Ranking nanobody variants against a putative pterin-4-alpha-carbinolamine dehydratase

The target is a putative pterin-4-alpha-carbinolamine dehydratase from Betaproteobacteria: MSAHLSISKEHCQNDALKLDTTAAEALLAQLPGWKRVDATLHKAWDFKNFYQTMAFVNAVAFIADTEDHHPDMSVSYNHCALVWTTHSAGGLTRNDFICAARVDALFD

The starting binder is this nanobody, numbered sequentially along its chain: QVQLQESGGGLVQAGGSLRLSCTTSGFTFGFATISWFRQAPGEEREFVGEIFIFDSATRYADSVKGRFTISRDNAKNTFYLQMNSLKTEDTAVYYCARAVNIRGLTPVERADPWGQGTQVTVSS

Modelled complex:
């Protein structure tokens, strides 16, 4: 059957628990290019123009709305930065990493 | 997993033309680019051009603009680099790669995975 499961195929859960540092770093190791800064998870991208930038932004918005878990977004003409955290948990949960992985899958 | 394979390299006279192919597998066509690079002996890899998969928008390095064109054939999962008006300085190993424009990375650092490369030699 399946050889492995991917975190990008998981779904966010309403009662996700705050991760300790060891668990967060283990998940981070699966997500190239993401950085953990305190209780947040960061990545940023460059594009050719605003059309491409907003196409990406809208794809992220679709993921966020579907999973009912939303990032902070910084958007300019040719740049988008995402910051994930789970405010209700006071830090990073598995949901932050699930959503980060789903964003990365947009490039597959 | 994403895989890429270049073909179509060879020997061509200056002023001539050559078309390279980049056959891909494992793509679902998203927000990545297919980027072309080249490396002459003793030089670092140099960005040549790219095509953004989402909207097929292209861009080119100044050294090849107007002479090289990137196109695609979705039915064959293949991207092409059409090289016209070739010069001896275009001699290099040409690579295609998947690239993700992550902020703060160089073009080479943004590329993963890479094809094996194909040699293009332009004789005078």
């Amino acid at each position: 059957m399946s050889a492995h499961l991917s975190i990008s195929k998981e779904h966010c859960q309403n009662d996700a628990l705050k991760l300790d540092t060891t668990a967060a770093e283990a998940l981070l190791a699966q997500l190239p290019g993401w950085k953990r800064v305190d209780a947040t998870l960061h990545k940023a991208w460059d594009f050719k123009n605003f059309y491409q930038t907003m196409a990406f932004v809208n794809a992220v918005a679709f993921i966020a709305d579907t999973e009912d878990h939303h990032p902070d977004m910084s958007v300019s003409y040719n740049h988008c930065a995402l910051v994930w955290t789970t405010h209700s948990a006071g830090g990073l949960t598995r949901n932050d990493f699930i959503c980060a992985a789903r964003v990365d899958a947009l490039f597959d | 997993q994403v895989q890429l394979q270049e073909s179509g390299g060879g020997l061509v006279q200056a002023g001539g033309s050559l078309r390279l192919s980049c056959t891909t597998s494992g793509f679902t066509f998203g927000f990545a680019t297919i980027s072309w690079f080249r490396q002459a002996p003793g030089e670092e890899r140099e960005f040549v051009g790219e095509i953004f998969i989402f909207d097929s928008a292209t861009r080119y390095a100044d050294s090849v603009k107007g002479r090289f064109t990137i196109s695609r054939d979705n039915a064959k999962n293949t991207f092409y680099l059409q090289m016209n008006s070739l010069k001896t300085e275009d001699t290099a190993v040409y690579y295609c790669a998947r690239a993700v424009n992550i902020r703060g990375l160089t073009p080479v650092e943004r590329a993963d995975p890479w094809g094996q490369g194909t040699q293009v030699t332009v004789s005078s």

All structures and outcomes here are predictions from computer-built interfaces, not measurements.

Q: The binder's Phe31, in CDR1, rests against the target's helical residues Ala55, Phe56, Ala59, Leu106 and Phe107, and shares a backbone hydrogen bond with Leu106. What does p.Phe31Gly do?

A: The mutant ranks far worse than the start and cannot be placed reliably on the target. Glycine has no side chain, so it probably leaves this hydrophobic pocket empty while loosening the loop.

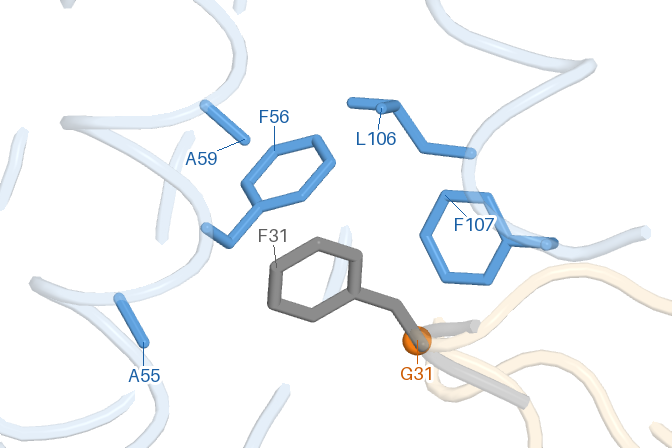
The p.Phe31Gly mutant is laid onto the starting pose, with the old side chain gray, the new residue orange, and target Ala55, Phe56, Ala59, Leu106 and Phe107 blue. Dashes in these pictures mark polar contacts in a single prediction; only those that persist from model to model count as bonds in the text.

Q: Next door, the binder's Gly30 only grazes target Leu106 and Asp108. How does p.Gly30Arg fare?

A: It ranks worse than the start, with no dependable pose. Arginine could in principle pair with Asp108, but may be too bulky for this spot.

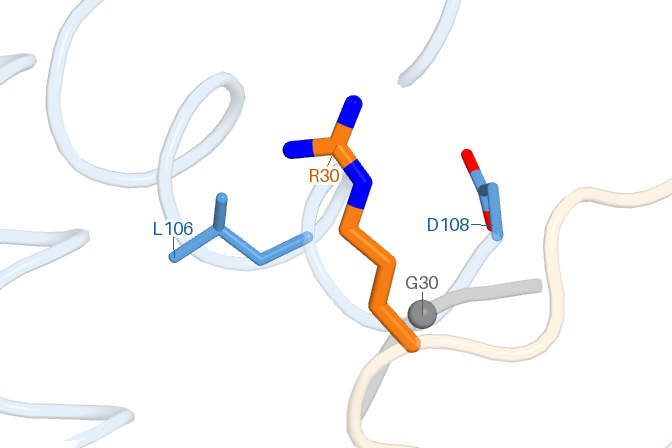
The change p.Gly30Arg is shown beside target Leu106 and Asp108.

Q: The binder's Phe31 fills the helical pocket, and its Ile102, in CDR3, lies against Lys43 on a target strand. What if p.Phe31Arg and p.Ile102Leu come together?

A: The pair ranks far worse than the start, and its contacts are uncertain. Burying a charge among hydrophobic residues is a plausible cost, though the two effects cannot be separated.

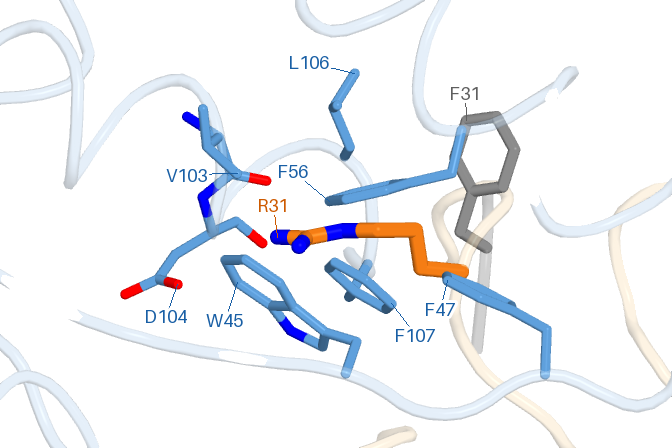
Laid onto the starting pose, p.Phe31Arg appears among target residues including Trp45, Phe47, Phe56, Leu106 and Phe107.

Q: In CDR1, Phe29 brushes target Asp108, and Ala32 sits against target Phe107. What comes of p.Phe29His with p.Ala32Leu?

A: This mutant ranks worse than the start. Leucine may crowd Phe107, or histidine may support the loop less well, but there is no trustworthy pose to check either idea.

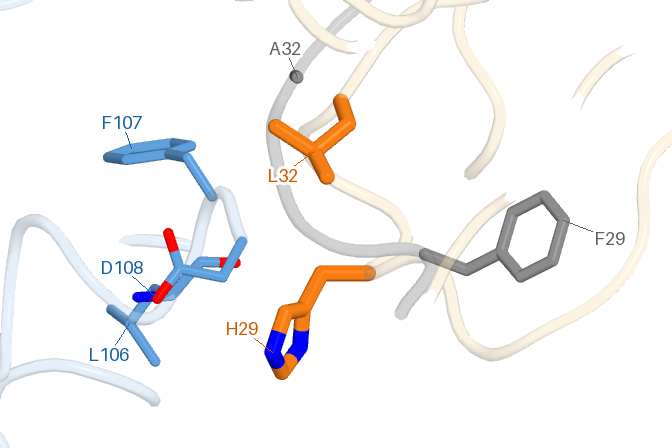
The changes p.Phe29His and p.Ala32Leu are drawn with target Leu106, Phe107 and Asp108.

Q: Arg98, in CDR3, forms a salt bridge with Asp108 at the end of the target chain. What follows from p.Arg98Gly?

A: The design ranks far worse than the start, and its placement becomes unclear. Losing the charge pair is a likely cause, and glycine may also unsettle the base of CDR3.

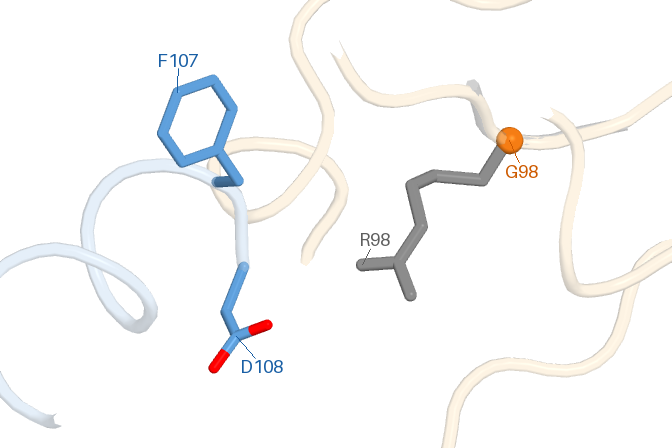
Overlaid on the starting pose, p.Arg98Gly is seen with target Phe107 and Asp108.

Q: Return to the binder's Ile102, which leans on target Lys43. Where does p.Ile102Tyr land?

A: It ranks worse than the start, and no convincing pose emerges. The larger ring may fit beside the target strand less easily than compact isoleucine.

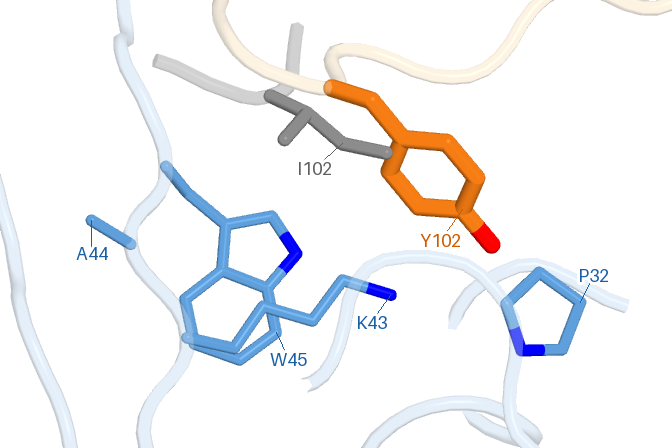
Target Pro32, Lys43, Ala44 and Trp45 are drawn around p.Ile102Tyr.

Q: Arg110, in CDR3, makes a salt bridge with target Asp46. What happens with p.Arg110His?

A: The ranking is about the same, so the start remains the current lead. His110 has no lasting target contact. Elsewhere, binder Thr28 gains a backbone-to-backbone hydrogen bond with target Asp108, binder Phe29 meets target Ala105 and Leu106, and binder Phe31 loses its backbone bond to Leu106. This salt bridge seems dispensable, perhaps because the binder's Arg103 also pairs with Asp46.

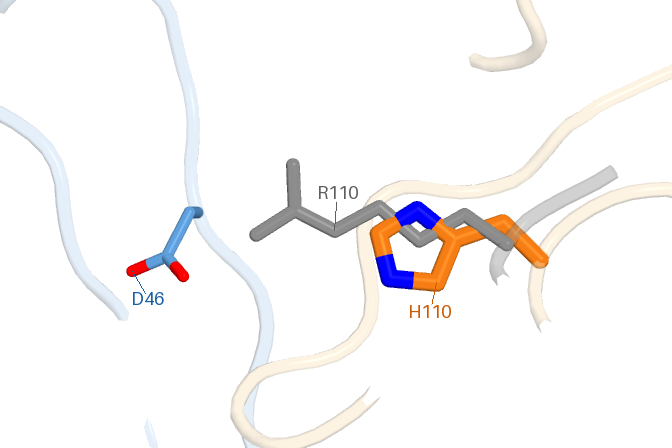
The change p.Arg110His is shown with target Asp46.

Q: The binder's Ala32 touches target Phe107, and its Asp55, in CDR2, touches target Tyr51. How about p.Ala32Phe with p.Asp55Glu?

A: Together they rank worse than the current lead, without a reliable pose. Both mutants that enlarge residue 32 lose ground, which suggests limited room, but each carries another change that could be responsible.

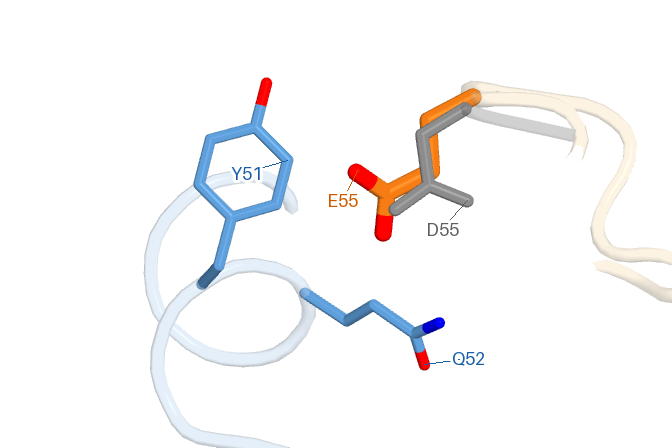
Laid onto the starting pose, p.Asp55Glu appears with target Tyr51 and Gln52.

Q: Phe54, in CDR2, lies on the target's helical Ala55, while binder Arg110 pairs with target Asp46. What do p.Phe54Ile and p.Arg110Asn do together?

A: The mutant ranks far better and becomes the current lead, carrying both changes forward. Ile54 sits against target Gln52, and Asn110 makes no persistent target contact. A smaller, branched side chain may suit the helix surface, or removing arginine may ease crowding of positive charge near Asp46. Neither change is tested alone, and the contacts do not explain so large a gain.

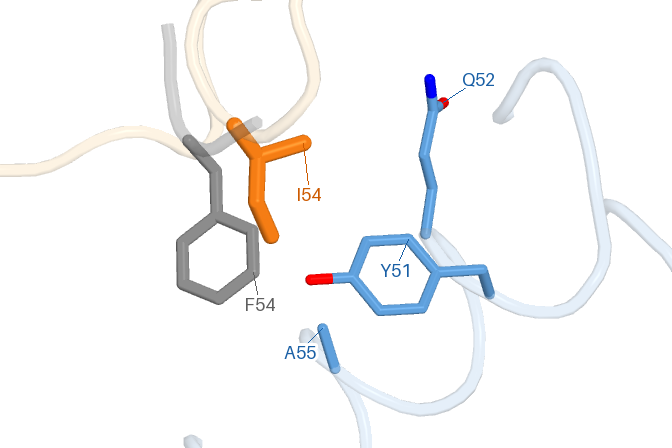
The change p.Phe54Ile is drawn beside target Tyr51, Gln52 and Ala55.

Q: In this lead, the binder's Gly30 just skims target Leu106. What is the effect of p.Gly30Ser?

A: It ranks better, and Ser30 joins the current lead. Serine hydrogen-bonds to the backbone of target Phe107 and Asp108. Its short, polar side chain probably secures the end of the target chain in a space that suits arginine poorly.

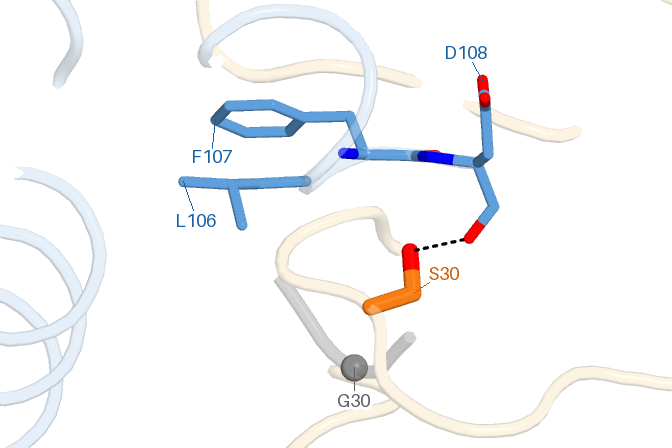
Target Leu106, Phe107 and Asp108 are shown with p.Gly30Ser.

Q: Phe52, in CDR2, now rests on target Lys48 and Gln52. How does p.Phe52Glu compare?

A: It ranks far worse than the current lead. Glu52 still touches Lys48 and hydrogen-bonds to Gln52, but binder Asp55 loses its packing against Gln52, and binder Thr58 its backbone hydrogen bond to Lys48. Although an acid looks like a natural partner for lysine, the ring probably supplies a broad surface that helps seat its neighbours.

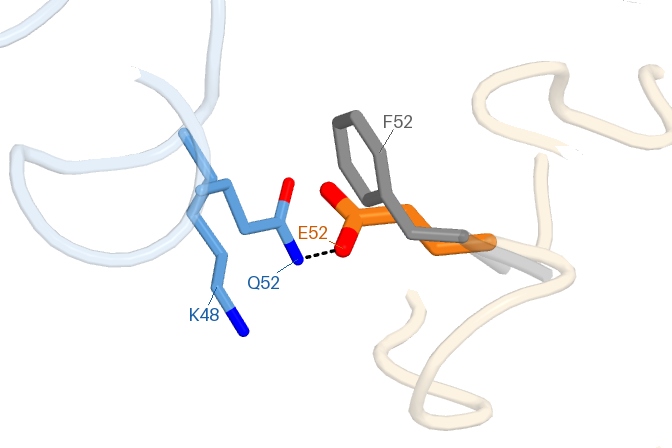
The change p.Phe52Glu appears with target Lys48 and Gln52.

Q: The binder's Ser30 bonds to the backbone of target Phe107 and Asp108, and its Phe31 occupies the helical pocket. What about p.Ser30Ile with p.Phe31Tyr?

A: This pair ranks far worse than the current lead, and its position on the target is unresolved. Isoleucine lacks serine's hydroxyl, while tyrosine would bring a hydroxyl into hydrophobic surroundings. Either or both could account for the drop.

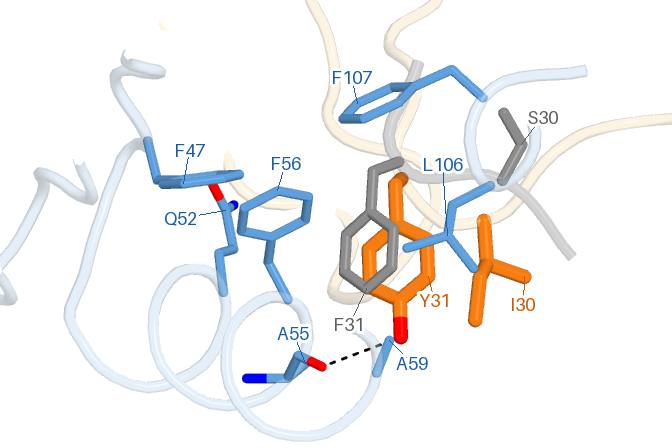
The changes p.Ser30Ile and p.Phe31Tyr are shown among target residues including Phe47, Phe56, Leu106 and Phe107.

Q: Arg103, in CDR3, lies against target strand residues Ala44, Asp46 and His79, with a backbone hydrogen bond to Ala44, a salt bridge to Asp46 and a hydrogen bond to His79. What does p.Arg103Ser bring?

A: The mutant ranks better and takes over as the current lead. Ser103 keeps the backbone bond, nestles against target Ala44 and Trp45, and hydrogen-bonds to Asp46. Binder Phe27 gains contact with target Asp108, while binder Ala57 eases off target Lys48. Serine may satisfy Asp46 without the cost of immobilising a long, charged side chain.

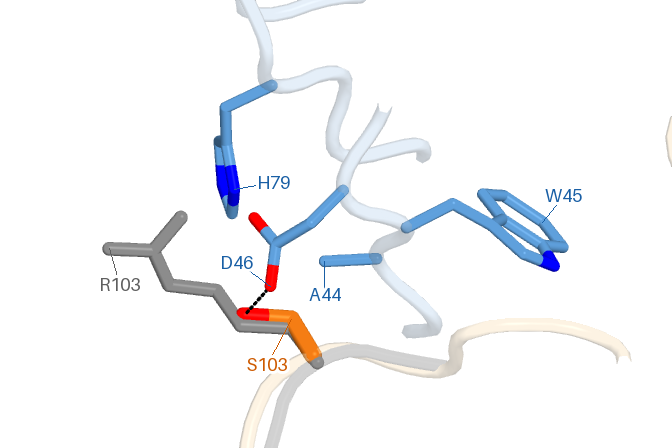
Target Ala44, Trp45, Asp46 and His79 are drawn with p.Arg103Ser.

Q: Ser56, in CDR2, has no consistent contact with the target. Where does p.Ser56Gly rank?

A: It ranks about level with the current lead and is not kept. Glycine finds no steady partner either, so this side chain probably contributes little.

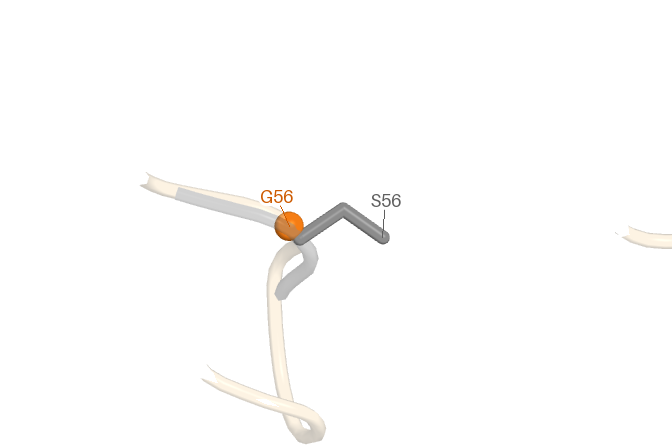
The change p.Ser56Gly is shown with no target residue near enough to draw.

Q: Val100, in CDR3, presses against target Phe107. What results from p.Val100Leu?

A: The ranking is essentially unchanged, and valine stays. Leu100 touches the same ring, and binder Ala57 regains its packing against target Lys48. Either aliphatic side chain appears adequate here.

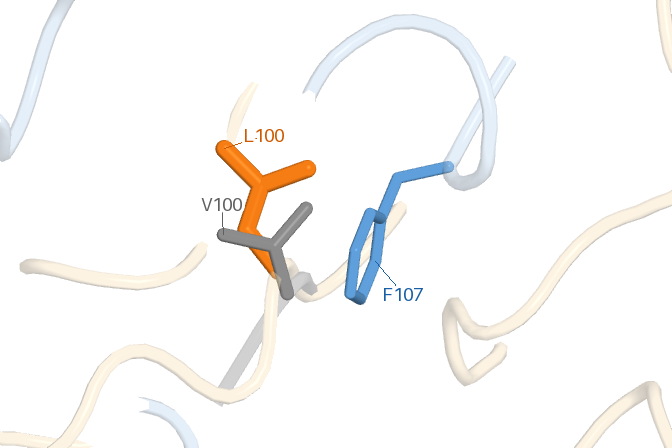
The change p.Val100Leu is seen beside target Phe107.

Q: Consider again the binder's Phe52, against target Lys48 and Gln52. How does p.Phe52Leu do?

A: Against the current lead, it ranks far worse. Leu52 reaches Gln52 but not Lys48, and binder Asp55 loses its packing against Gln52. Hydrophobicity alone seems insufficient without the reach and flat face of the ring.

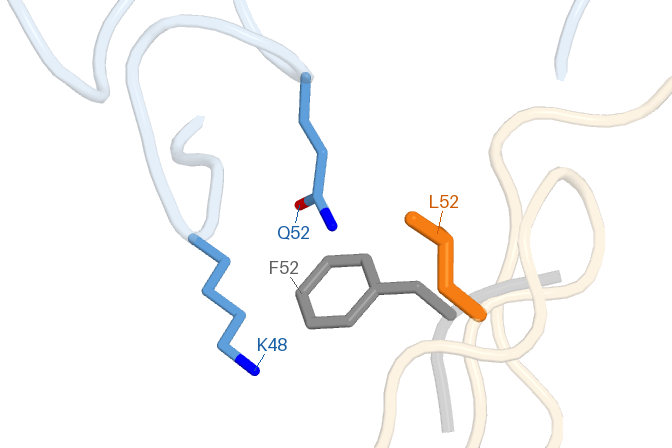
Target Lys48 and Gln52 are shown beside p.Phe52Leu.

Q: The binder's Phe31 now touches target Phe47 as well as Ala55, Phe56, Ala59, Leu106 and Phe107. What happens with p.Phe31Val?

A: The mutant ranks far worse than the current lead. Val31 retains Phe56, Leu106, Phe107 and the backbone bond to Leu106, but misses the rest. Binder Phe29 picks up target Ala59 and Leu106, binder Phe52 trades target Lys48 for Phe47, and binder Thr58 loses its bond to Lys48. Valine probably underfills the pocket, and the rearrangement does not compensate.

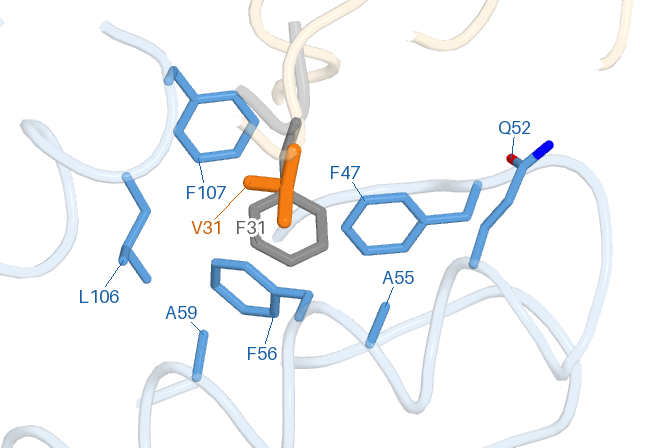
The change p.Phe31Val is drawn with target Phe47, Gln52, Ala55, Phe56, Ala59, Leu106 and Phe107.

Q: Binder Ser30 bonds to the backbone of target Phe107 and Asp108, and binder Phe52 spans target Lys48 and Gln52. What if p.Ser30Gly accompanies p.Phe52His?

A: The combination ranks far worse than the current lead. Gly30 has no stable contact, and His52 keeps only Gln52. Binder Thr28 gains a hydrogen bond to the Asp108 backbone, while binder Asp55 bonds to target Asn49 and touches Tyr51. Glycine has already ranked below serine at position 30, and the smaller, more polar ring at 52 may add to the loss.

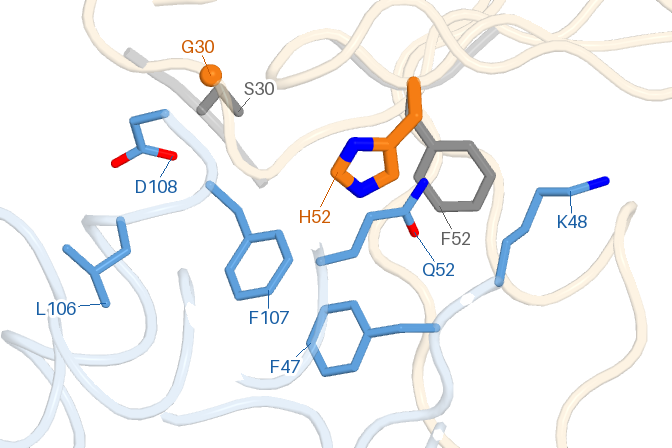
The changes p.Ser30Gly and p.Phe52His appear with target Phe47, Lys48, Gln52, Leu106, Phe107 and Asp108.

Q: Ala57, in CDR2, lightly brushes target Lys48 and Gln52, and Asn101, in CDR3, shares a backbone hydrogen bond with target Asp46. How do p.Ala57Ser and p.Asn101Tyr fare?

A: They rank worse than the current lead. Ser57 lies against Lys48 and hydrogen-bonds to Gln52, while Tyr101 keeps the backbone bond and adds packing against Asp46. These added contacts do not explain the decline, and neither change can be singled out.

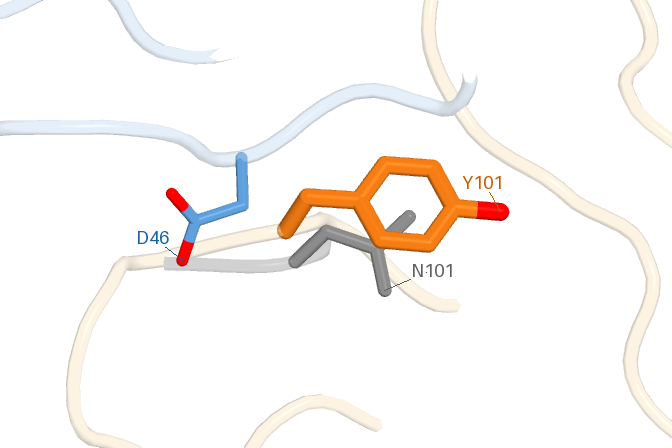
The change p.Asn101Tyr is shown with target Asp46.

The best design overall carries p.Gly30Ser, p.Phe54Ile, p.Arg103Ser and p.Arg110Asn. It ranks far better than the start, and its interface is predicted with confidence.

Its sequence is: QVQLQESGGGLVQAGGSLRLSCTTSGFTFSFATISWFRQAPGEEREFVGEIFIIDSATRYADSVKGRFTISRDNAKNTFYLQMNSLKTEDTAVYYCARAVNISGLTPVENADPWGQGTQVTVSS

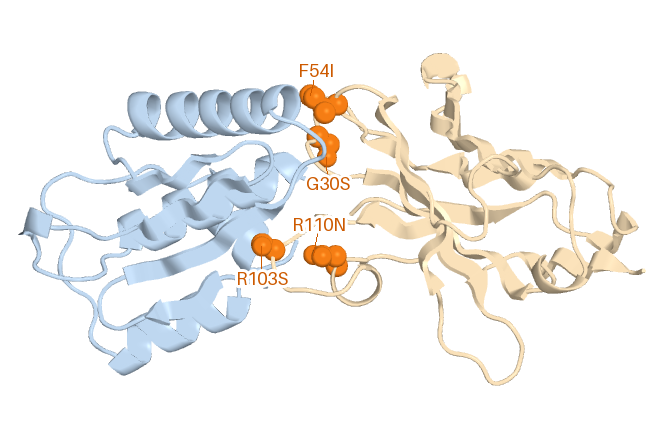
The whole final complex is shown with the target pale blue, the binder pale orange, and the side chains that differ from the start as orange spheres.

Against this target, the predictions favor phenylalanine at binder position 31, filling the hydrophobic pocket around target Phe56, Leu106 and Phe107, and at binder position 52, lying across target Lys48 and Gln52. At the end of the target chain, they favor binder Arg98 for its salt bridge to Asp108 and binder Ser30 for its hydrogen bonds to the backbone. Beside target Phe107, valine or leucine serves at binder position 100, and position 32 is probably best kept small.

Along the target strand from Lys43 to Asp46, the favored binder makes backbone hydrogen bonds through residues 101 and 103, with isoleucine preferred to tyrosine at 102 and serine to arginine at 103. Binder Ile54 and Asn110 are favored as a pair, although neither holds a steady target contact in the final model.

The predictions argue against shrinking either anchoring phenylalanine or replacing it with a charged residue, against removing Arg98, and against bulk at position 30. They also give no automatic reward for extra contacts, since the best design gives up both of the starting salt bridges to target Asp46.